Researcher: The target is a bacterial DUF488 family protein: MTIRIKRVYDAPSTADGSRVLVDRLWPRGVSRARADLDEWLKDVAPSPGLRTWWNHDPDRIDEFAVRYRAELDVDPTAAVAVARLRSLVAANARAGTAITLVYGARDPLVNHARILGEYLEATRTAPPAASPPAAGPPAGEHARTSPGSLPAGTPPTP

The starting design is a 65-residue minibinder: GLTKEEIKDYFEELRIAAKQVPDLKNLSDEELYSLFLEFLKDTKGEFSDEDQVKDFRKWYAKKNQ

Here is the predicted structure of the unmutated complex.
């Protein structure tokens, strides 16, 4: 299983597998066609307050990483997004494909996507959080359904 | 140019961040939004790759000189 990171400005490759944008904001100067994303998980990105405090200061990267991991652990909105991301990682692992965390920041070492990748690897043995409904269209239709979930054959949603 | 959804997302990040910086914290949301639209017009949506809030603050400081 391989969790990769890649700038959105670098060309997509089949080796990328599933491509998931992990920025809160859409990257400047990139069309959706060129980005070629499978999913955009904006809620896994650092909070706006944390990002403003960090101000992309390389001298603060270690403290930023500590605070960002704390957000991923504790913030309910981030936890839902992390659970979704772990589900995608597991699905790609079962399929024998990579998953690539796509980001806009210029520095390949001083960015949140690297920290997120390390976080996922460090905590990969943790049980997944509660399985949320699939993102995208409402799945709340209930003609004849199990409460809170669809039958197992869930198609991926673009 | 930015879509309406992108403008909304960019402004929401600015709005939250502005409460934490002294030069912006006393602006109402309406004032901040008007300034943000002016910022987008003046910069043609061309601000740094890293942090739009930093670019907005520089623009705002220069506007007030």
């Amino acid at each position: 299983m391989t969790i990769r990171i890649k700038r959105v400005y670098d060309a997509p490759s089949t080796a990328d597998g599933s491509r998931v944008l992990v920025d809160r904001l859409w990257p400047r100067g990139v069309s959706r066609a060129r980005a070629d994303l499978d999913e955009w998980l904006k809620d896994v990105a650092p909070s706006p307050g944390l990002r403003t405090w960090w101000n992309h200061d390389p001298d603060r990267i270690d403290e930023f990483a500590v605070r960002y991991r704390a957000e991923l652990d504790v913030d309910p909105t981030a936890a839902v997004a992390v659970a979704r991301l772990r589900s995608l990682v597991a699905a790609n692992a079962r399929a024998g494909t990579a998953i690539t965390l796509v980001y806009g920041a210029r520095d390949p070492l001083v960015n949140h996507a690297r920290i997120l990748g390390e976080y996922l690897e460090a905590t990969r043995t943790a049980p997944p959080a509660a399985s949320p409904p699939a993102a995208g269209p409402p799945a709340g239709e209930h003609a004849r359904t199990s409460p809170g979930s669809l039958p197992a054959g869930t198609p991926p949603t673009p | 140019g930015l879509t309406k959804e992108e403008i909304k997302d960019y402004f929401e990040e600015l709005r939250i961040a502005a409460k934490q910086v002294p030069d912006l914290k006393n602006l109402s949301d309406e004032e901040l939004y008007s300034l943000f639209l002016e910022f987008l017009k003046d910069t043609k949506g061309e601000f740094s790759d890293e942090d739009q809030v930093k670019d907005f603050r520089k623009w705002y400081a220069k506007k007030n000189q």

What does the site look like?

Modeller: The target's loops present Tyr9, Asp23 through Gly29, Asn55 and Gly104 through Arg106, while its helices add Arg34, Pro48, Arg51 and Thr52. Every effect described here comes from a predicted interface, so structures and outcomes alike are computed, not measured.

Researcher: What happens to binding with E13R, in the binder's first helix?

Modeller: Predicted binding decreases. The charge is reversed, but neither the start nor this mutant has a reliable pose, so contacts cannot explain the loss.

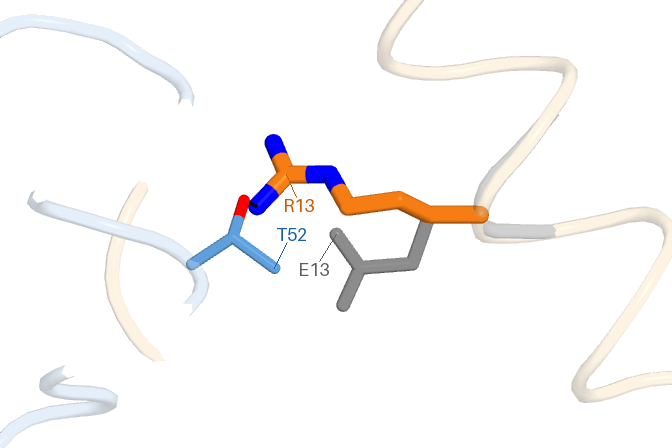
E13R near target Thr52, with the parent overlaid on the mutant's pose, the old side chain gray, the new one orange and target residues blue. These views use one predicted model apiece and draw its polar contacts as dashes; the text goes by what most predictions agree on, which may be fewer bonds.

Researcher: Weaker or stronger: the binder with F47M, in the loop before its third helix?

Modeller: Neither, by prediction, so it is not kept. Unlike Phe47, Met47 has definable contacts: its backbone hydrogen-bonds to target Tyr9 and the backbone of target Arg28, and it rests against that arginine.

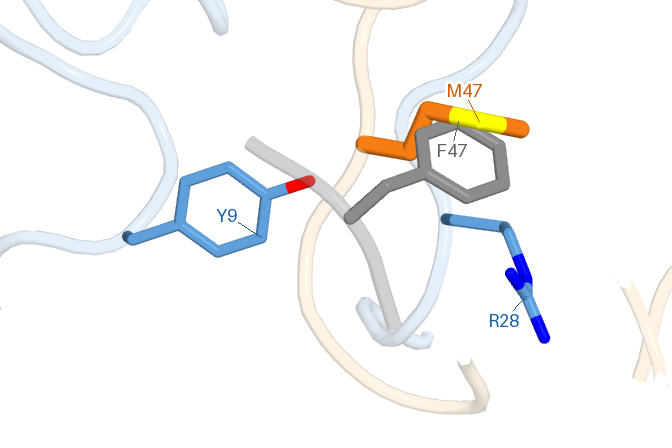
F47M with target Tyr9 and Arg28, the parent overlaid on the new pose.

Researcher: Estimate whether K54F, in the third helix, improves, impairs or maintains binding.

Modeller: It likely impairs predicted binding. An aromatic ring replaces a positive charge, with no trustworthy pose to interpret.

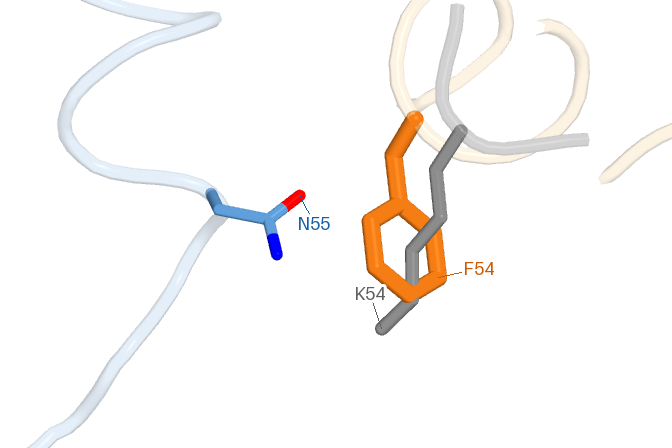
K54F with target Asn55.

Researcher: What does E50K, in the same helix, do?

Modeller: Computed binding decreases. An acid becomes a base, and the binder's placement stays uncertain.

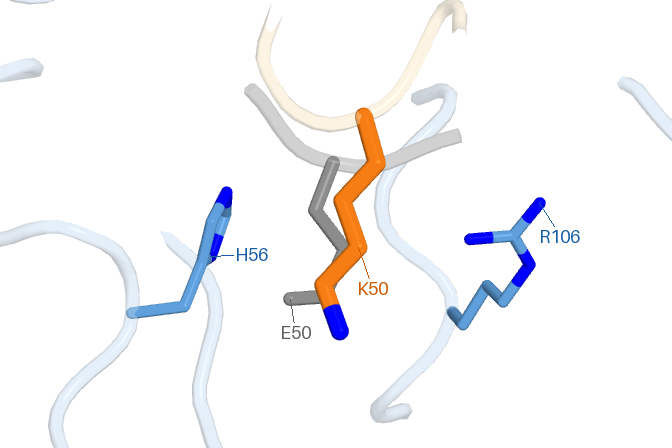
E50K with target His56 and Arg106.

Researcher: Weaker or stronger with E12N, in the first helix?

Modeller: Weaker, as modelled. Asparagine is neutral and suits helices less than glutamate, but no dependable contacts point to a cause.

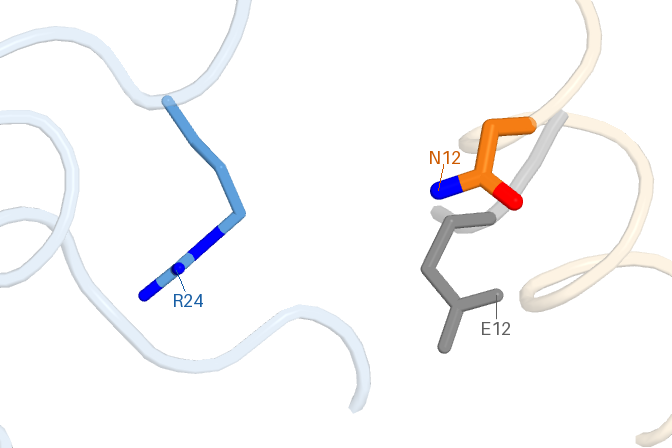
E12N with target Arg24.

Researcher: Does V53T, in the third helix, improve, impair or maintain binding?

Modeller: It is expected to impair it. A hydroxyl replaces a methyl, and the pose remains unresolved.

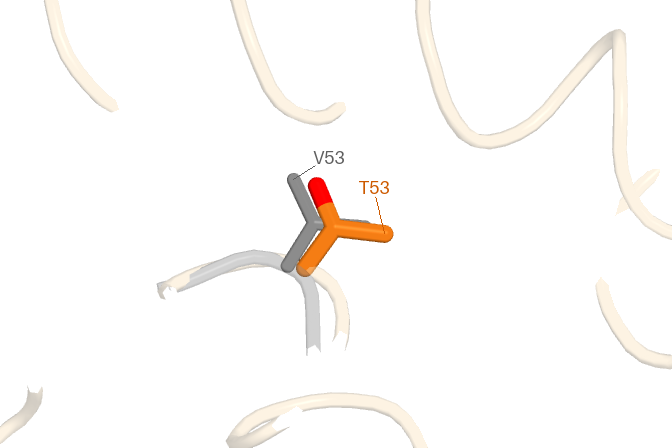
V53T, the parent overlaid on the new pose, with no target residue close enough to draw.

Researcher: What happens with the loop substitution E46Q?

Modeller: Predicted binding decreases. The charge goes while the shape stays, again without a credible pose. The start remains the parent sequence.

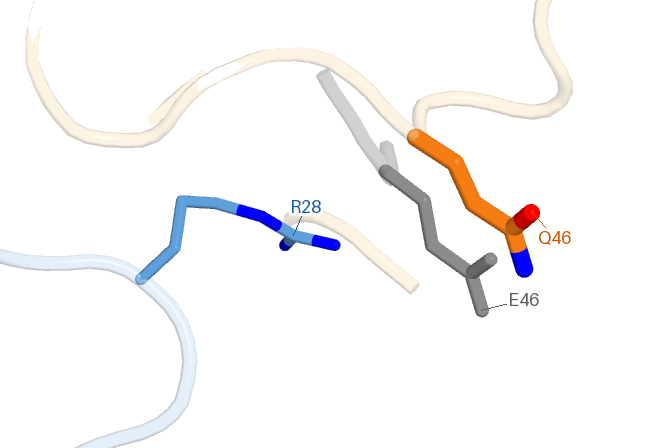
E46Q with target Arg28.

Researcher: Weaker or stronger with D49A, at the beginning of the third helix?

Modeller: Stronger, by prediction, and this becomes the parent sequence. Where Asp49 had no settled placement, Ala49 sits against target Leu25, and its backbone hydrogen-bonds to target Arg51. A small nonpolar group probably suits that leucine better than a carboxylate does.

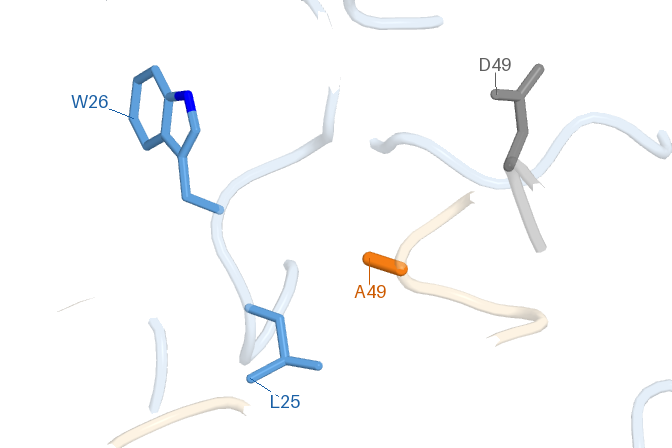
D49A with target Leu25 and Trp26, the parent overlaid on the new pose.

Researcher: Estimate the effect of F47M on top of D49A.

Modeller: It likely improves modelled binding greatly, and the parent sequence now carries both. Phe47 only grazes target Arg28, whereas Met47 lies against it and makes backbone hydrogen bonds to it and target Tyr9. The pose shifts: binder Asp9 meets target Leu25, binder Tyr10 bonds to the Arg28 backbone, and binder Glu13 forms a salt bridge with target Arg24. Contacts with target Lys42 and Pro48 are given up. Flexible methionine may let the loop settle, but since it made little difference alone, the benefit appears to depend on Ala49.

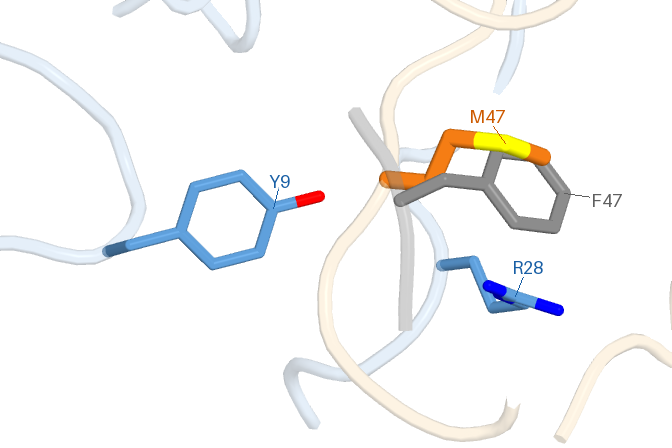
F47M in the Ala49 background with target Tyr9 and Arg28, the parent overlaid on the new pose.

Researcher: What happens to binding with E13D?

Modeller: Predicted binding decreases sharply. Binder Glu13 pairs with target Arg24 and Arg51 and leans on target Leu25. Aspartate keeps Arg51 and Leu25 and adds target Pro48, but loses Arg24. The binder shifts, and its Tyr10 and Thr43 lose hydrogen bonds to target Arg28. The shorter acid probably cannot span Arg24 and Arg51.

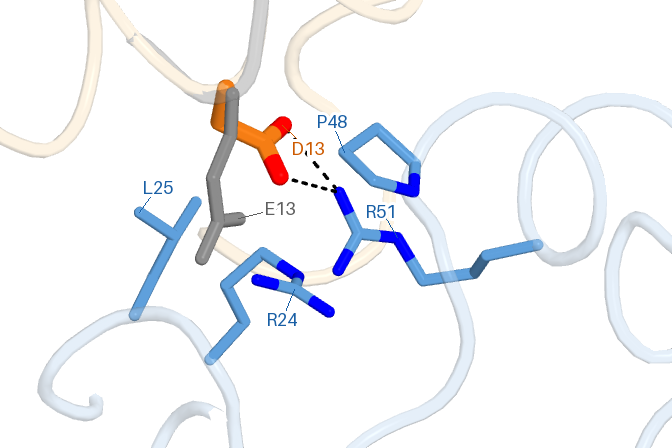
E13D with target Arg24, Leu25, Pro48 and Arg51, the parent overlaid on the new pose.

Researcher: Weaker or stronger with D9G, in the first helix?

Modeller: Weaker, as computed. Binder Asp9 rests on target Leu25, which glycine hardly reaches, and binder Glu13 loses target Arg24. Lost packing or a more flexible helix could be responsible.

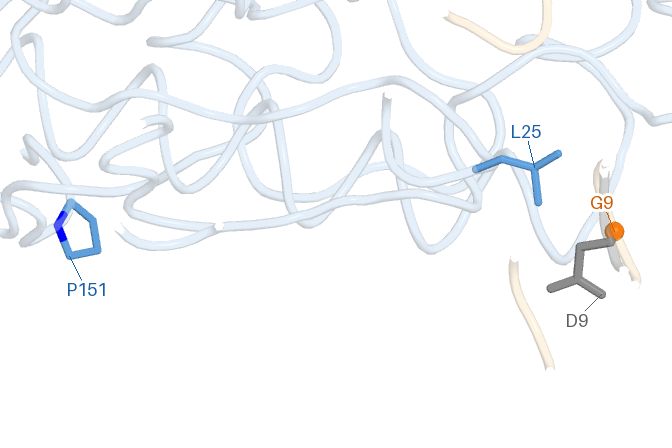
D9G with target Leu25 and Pro151.

Researcher: Does Q20D, late in that helix, improve, impair or maintain binding?

Modeller: It likely maintains predicted binding, and is not kept. Binder Gln20 only brushes target Thr52 and Trp53, and aspartate makes no lasting contact. The salt bridge from binder Glu46 to target Arg34 also disappears, at little apparent cost.

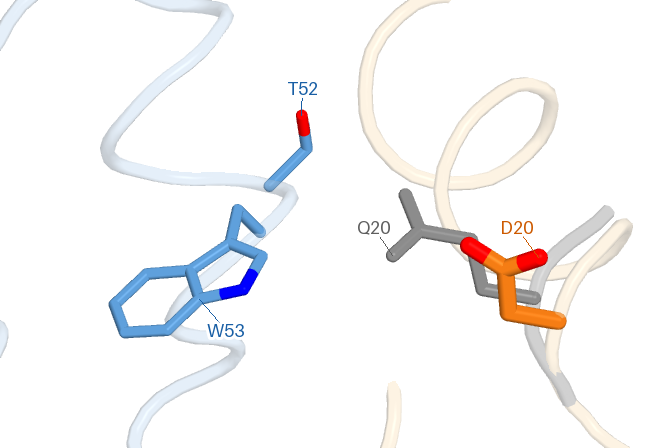
Q20D with target Thr52 and Trp53.

Researcher: What does A49P do?

Modeller: Modelled binding falls steeply. Proline keeps alanine's contact with target Leu25 and adds target Pro27 and Arg28. However, binder Tyr10 loses its hydrogen bond to the Arg28 backbone, and binder Glu13 loses target Arg24. The rigid ring may push the surrounding contacts out of alignment.

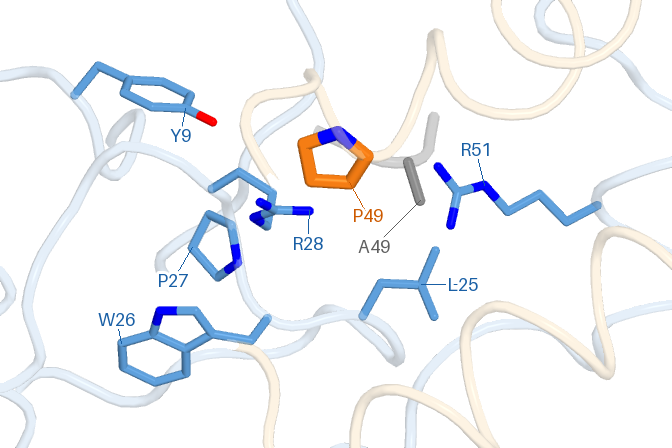
A49P with target Tyr9, Leu25 through Arg28, and Arg51.

Researcher: Weaker or stronger with D9E?

Modeller: Neither, by prediction, so the parent sequence stands. Both acids lie against target Leu25. Taken with glycine, this suggests that having a side chain here matters more than its exact length.

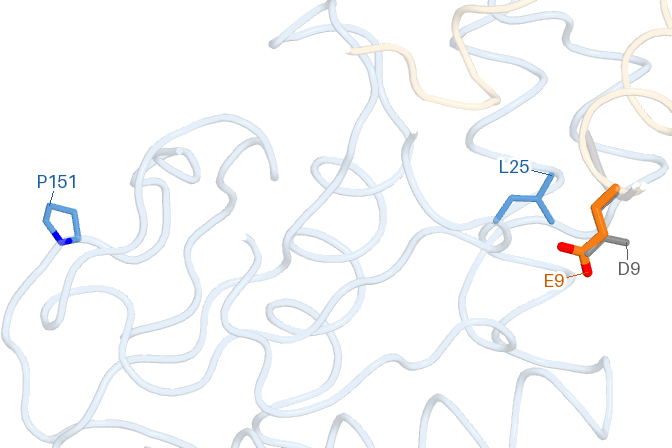
D9E with target Leu25 and Pro151.

Researcher: Estimate the effect of L40V, in the second helix.

Modeller: It likely impairs computed binding severely. Binder Leu40 just skims target Arg28, and valine has no steady target partner. Binder Glu46 loses target Arg34, but Q20D tolerates that loss, so the contacts do not explain the drop. A shorter, beta-branched side chain might disturb the binder's own packing.

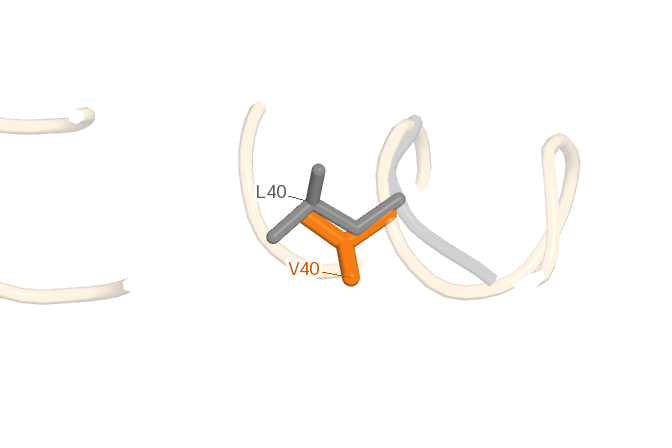
L40V, the parent overlaid on the new pose, with no target residue within drawing range.

Researcher: What happens with V21A, in the loop after the first helix?

Modeller: Predicted binding decreases greatly. Valine's faint contact with target Asn55 vanishes. Binder Glu13 also loses target Arg24, and binder Ser48 its hydrogen bond to target Ala105, although other contacts form. Valine may help indirectly, by bracing the binder's shape.

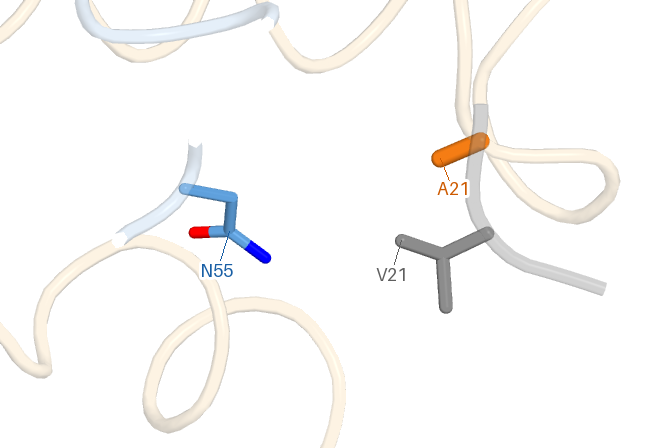
V21A with target Asn55.

Researcher: Weaker or stronger with Y10M, in the first helix?

Modeller: Much weaker, as modelled. Binder Tyr10 presses against target Leu25 and hydrogen-bonds to the backbone of target Trp26 and Arg28. Methionine keeps only a glancing contact with Leu25, probably because it has neither the ring nor the hydroxyl.

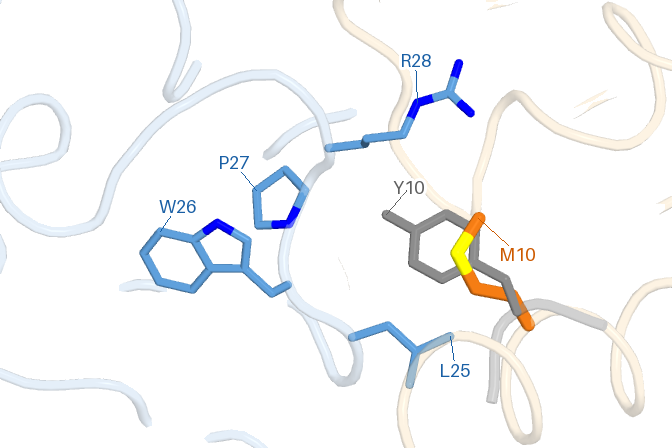
Y10M with target Leu25, Trp26, Pro27 and Arg28.

Researcher: Does E46W improve, impair or maintain binding?

Modeller: It is expected to impair it heavily. Binder Glu46 lies against target Tyr9 and pairs with target Arg34, while tryptophan holds no stable contact. The pose shifts, breaking the bonds from binder Tyr10 to target Arg28 and from binder Glu13 to target Arg24. Since Q20D tolerates losing the Arg34 pairing, bulk or lost Tyr9 packing may matter more here.

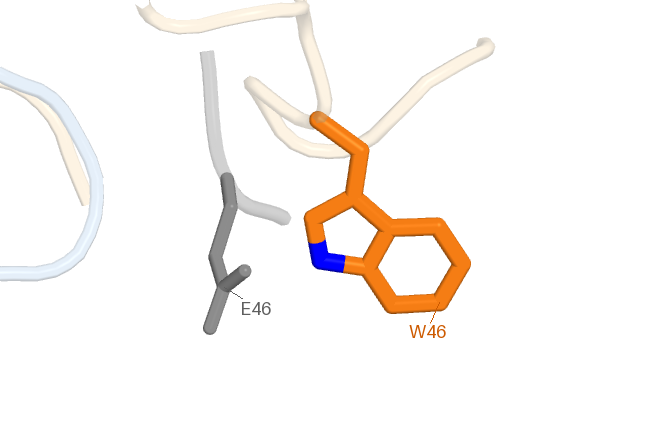
E46W, the parent overlaid on the new pose, with no target residue near enough to show.

Researcher: Which design comes out best overall?

Modeller: D49A/F47M, which has a confidently modelled interface and is predicted to bind far better than the start: GLTKEEIKDYFEELRIAAKQVPDLKNLSDEELYSLFLEFLKDTKGEMSAEDQVKDFRKWYAKKNQ

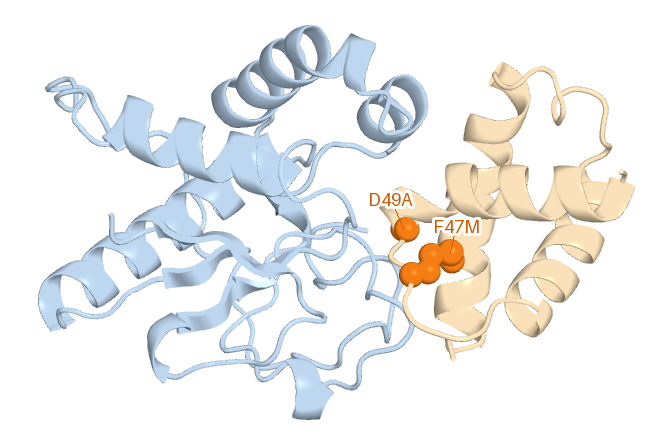
The whole final complex, with the target pale blue, the binder pale orange and the substituted side chains Met47 and Ala49 as orange spheres.

Researcher: What does this target want from a binder?

Modeller: The predictions favor packing around target Leu25, hydrogen bonds to the neighboring backbone, and acids facing the arginines. On the binder, that means small, nonpolar Ala49 together with flexible Met47, whose backbone pairs with target Arg28. It also means tyrosine's ring and hydroxyl at 10, and a glutamate at 13 that reaches target Arg24 and Arg51. Either acid serves at 9, and Glu46 fits against target Tyr9. Binder Glu50 and Asp55 pair with target Arg51 and Arg106 respectively, though no mutant tests them in this pose.

The predictions disfavor a shorter acid at 13, glycine at 9, methionine at 10, tryptophan at 46 and proline at 49. They also favor leaving binder Val21 and Leu40 untrimmed, even though both scarcely touch the target.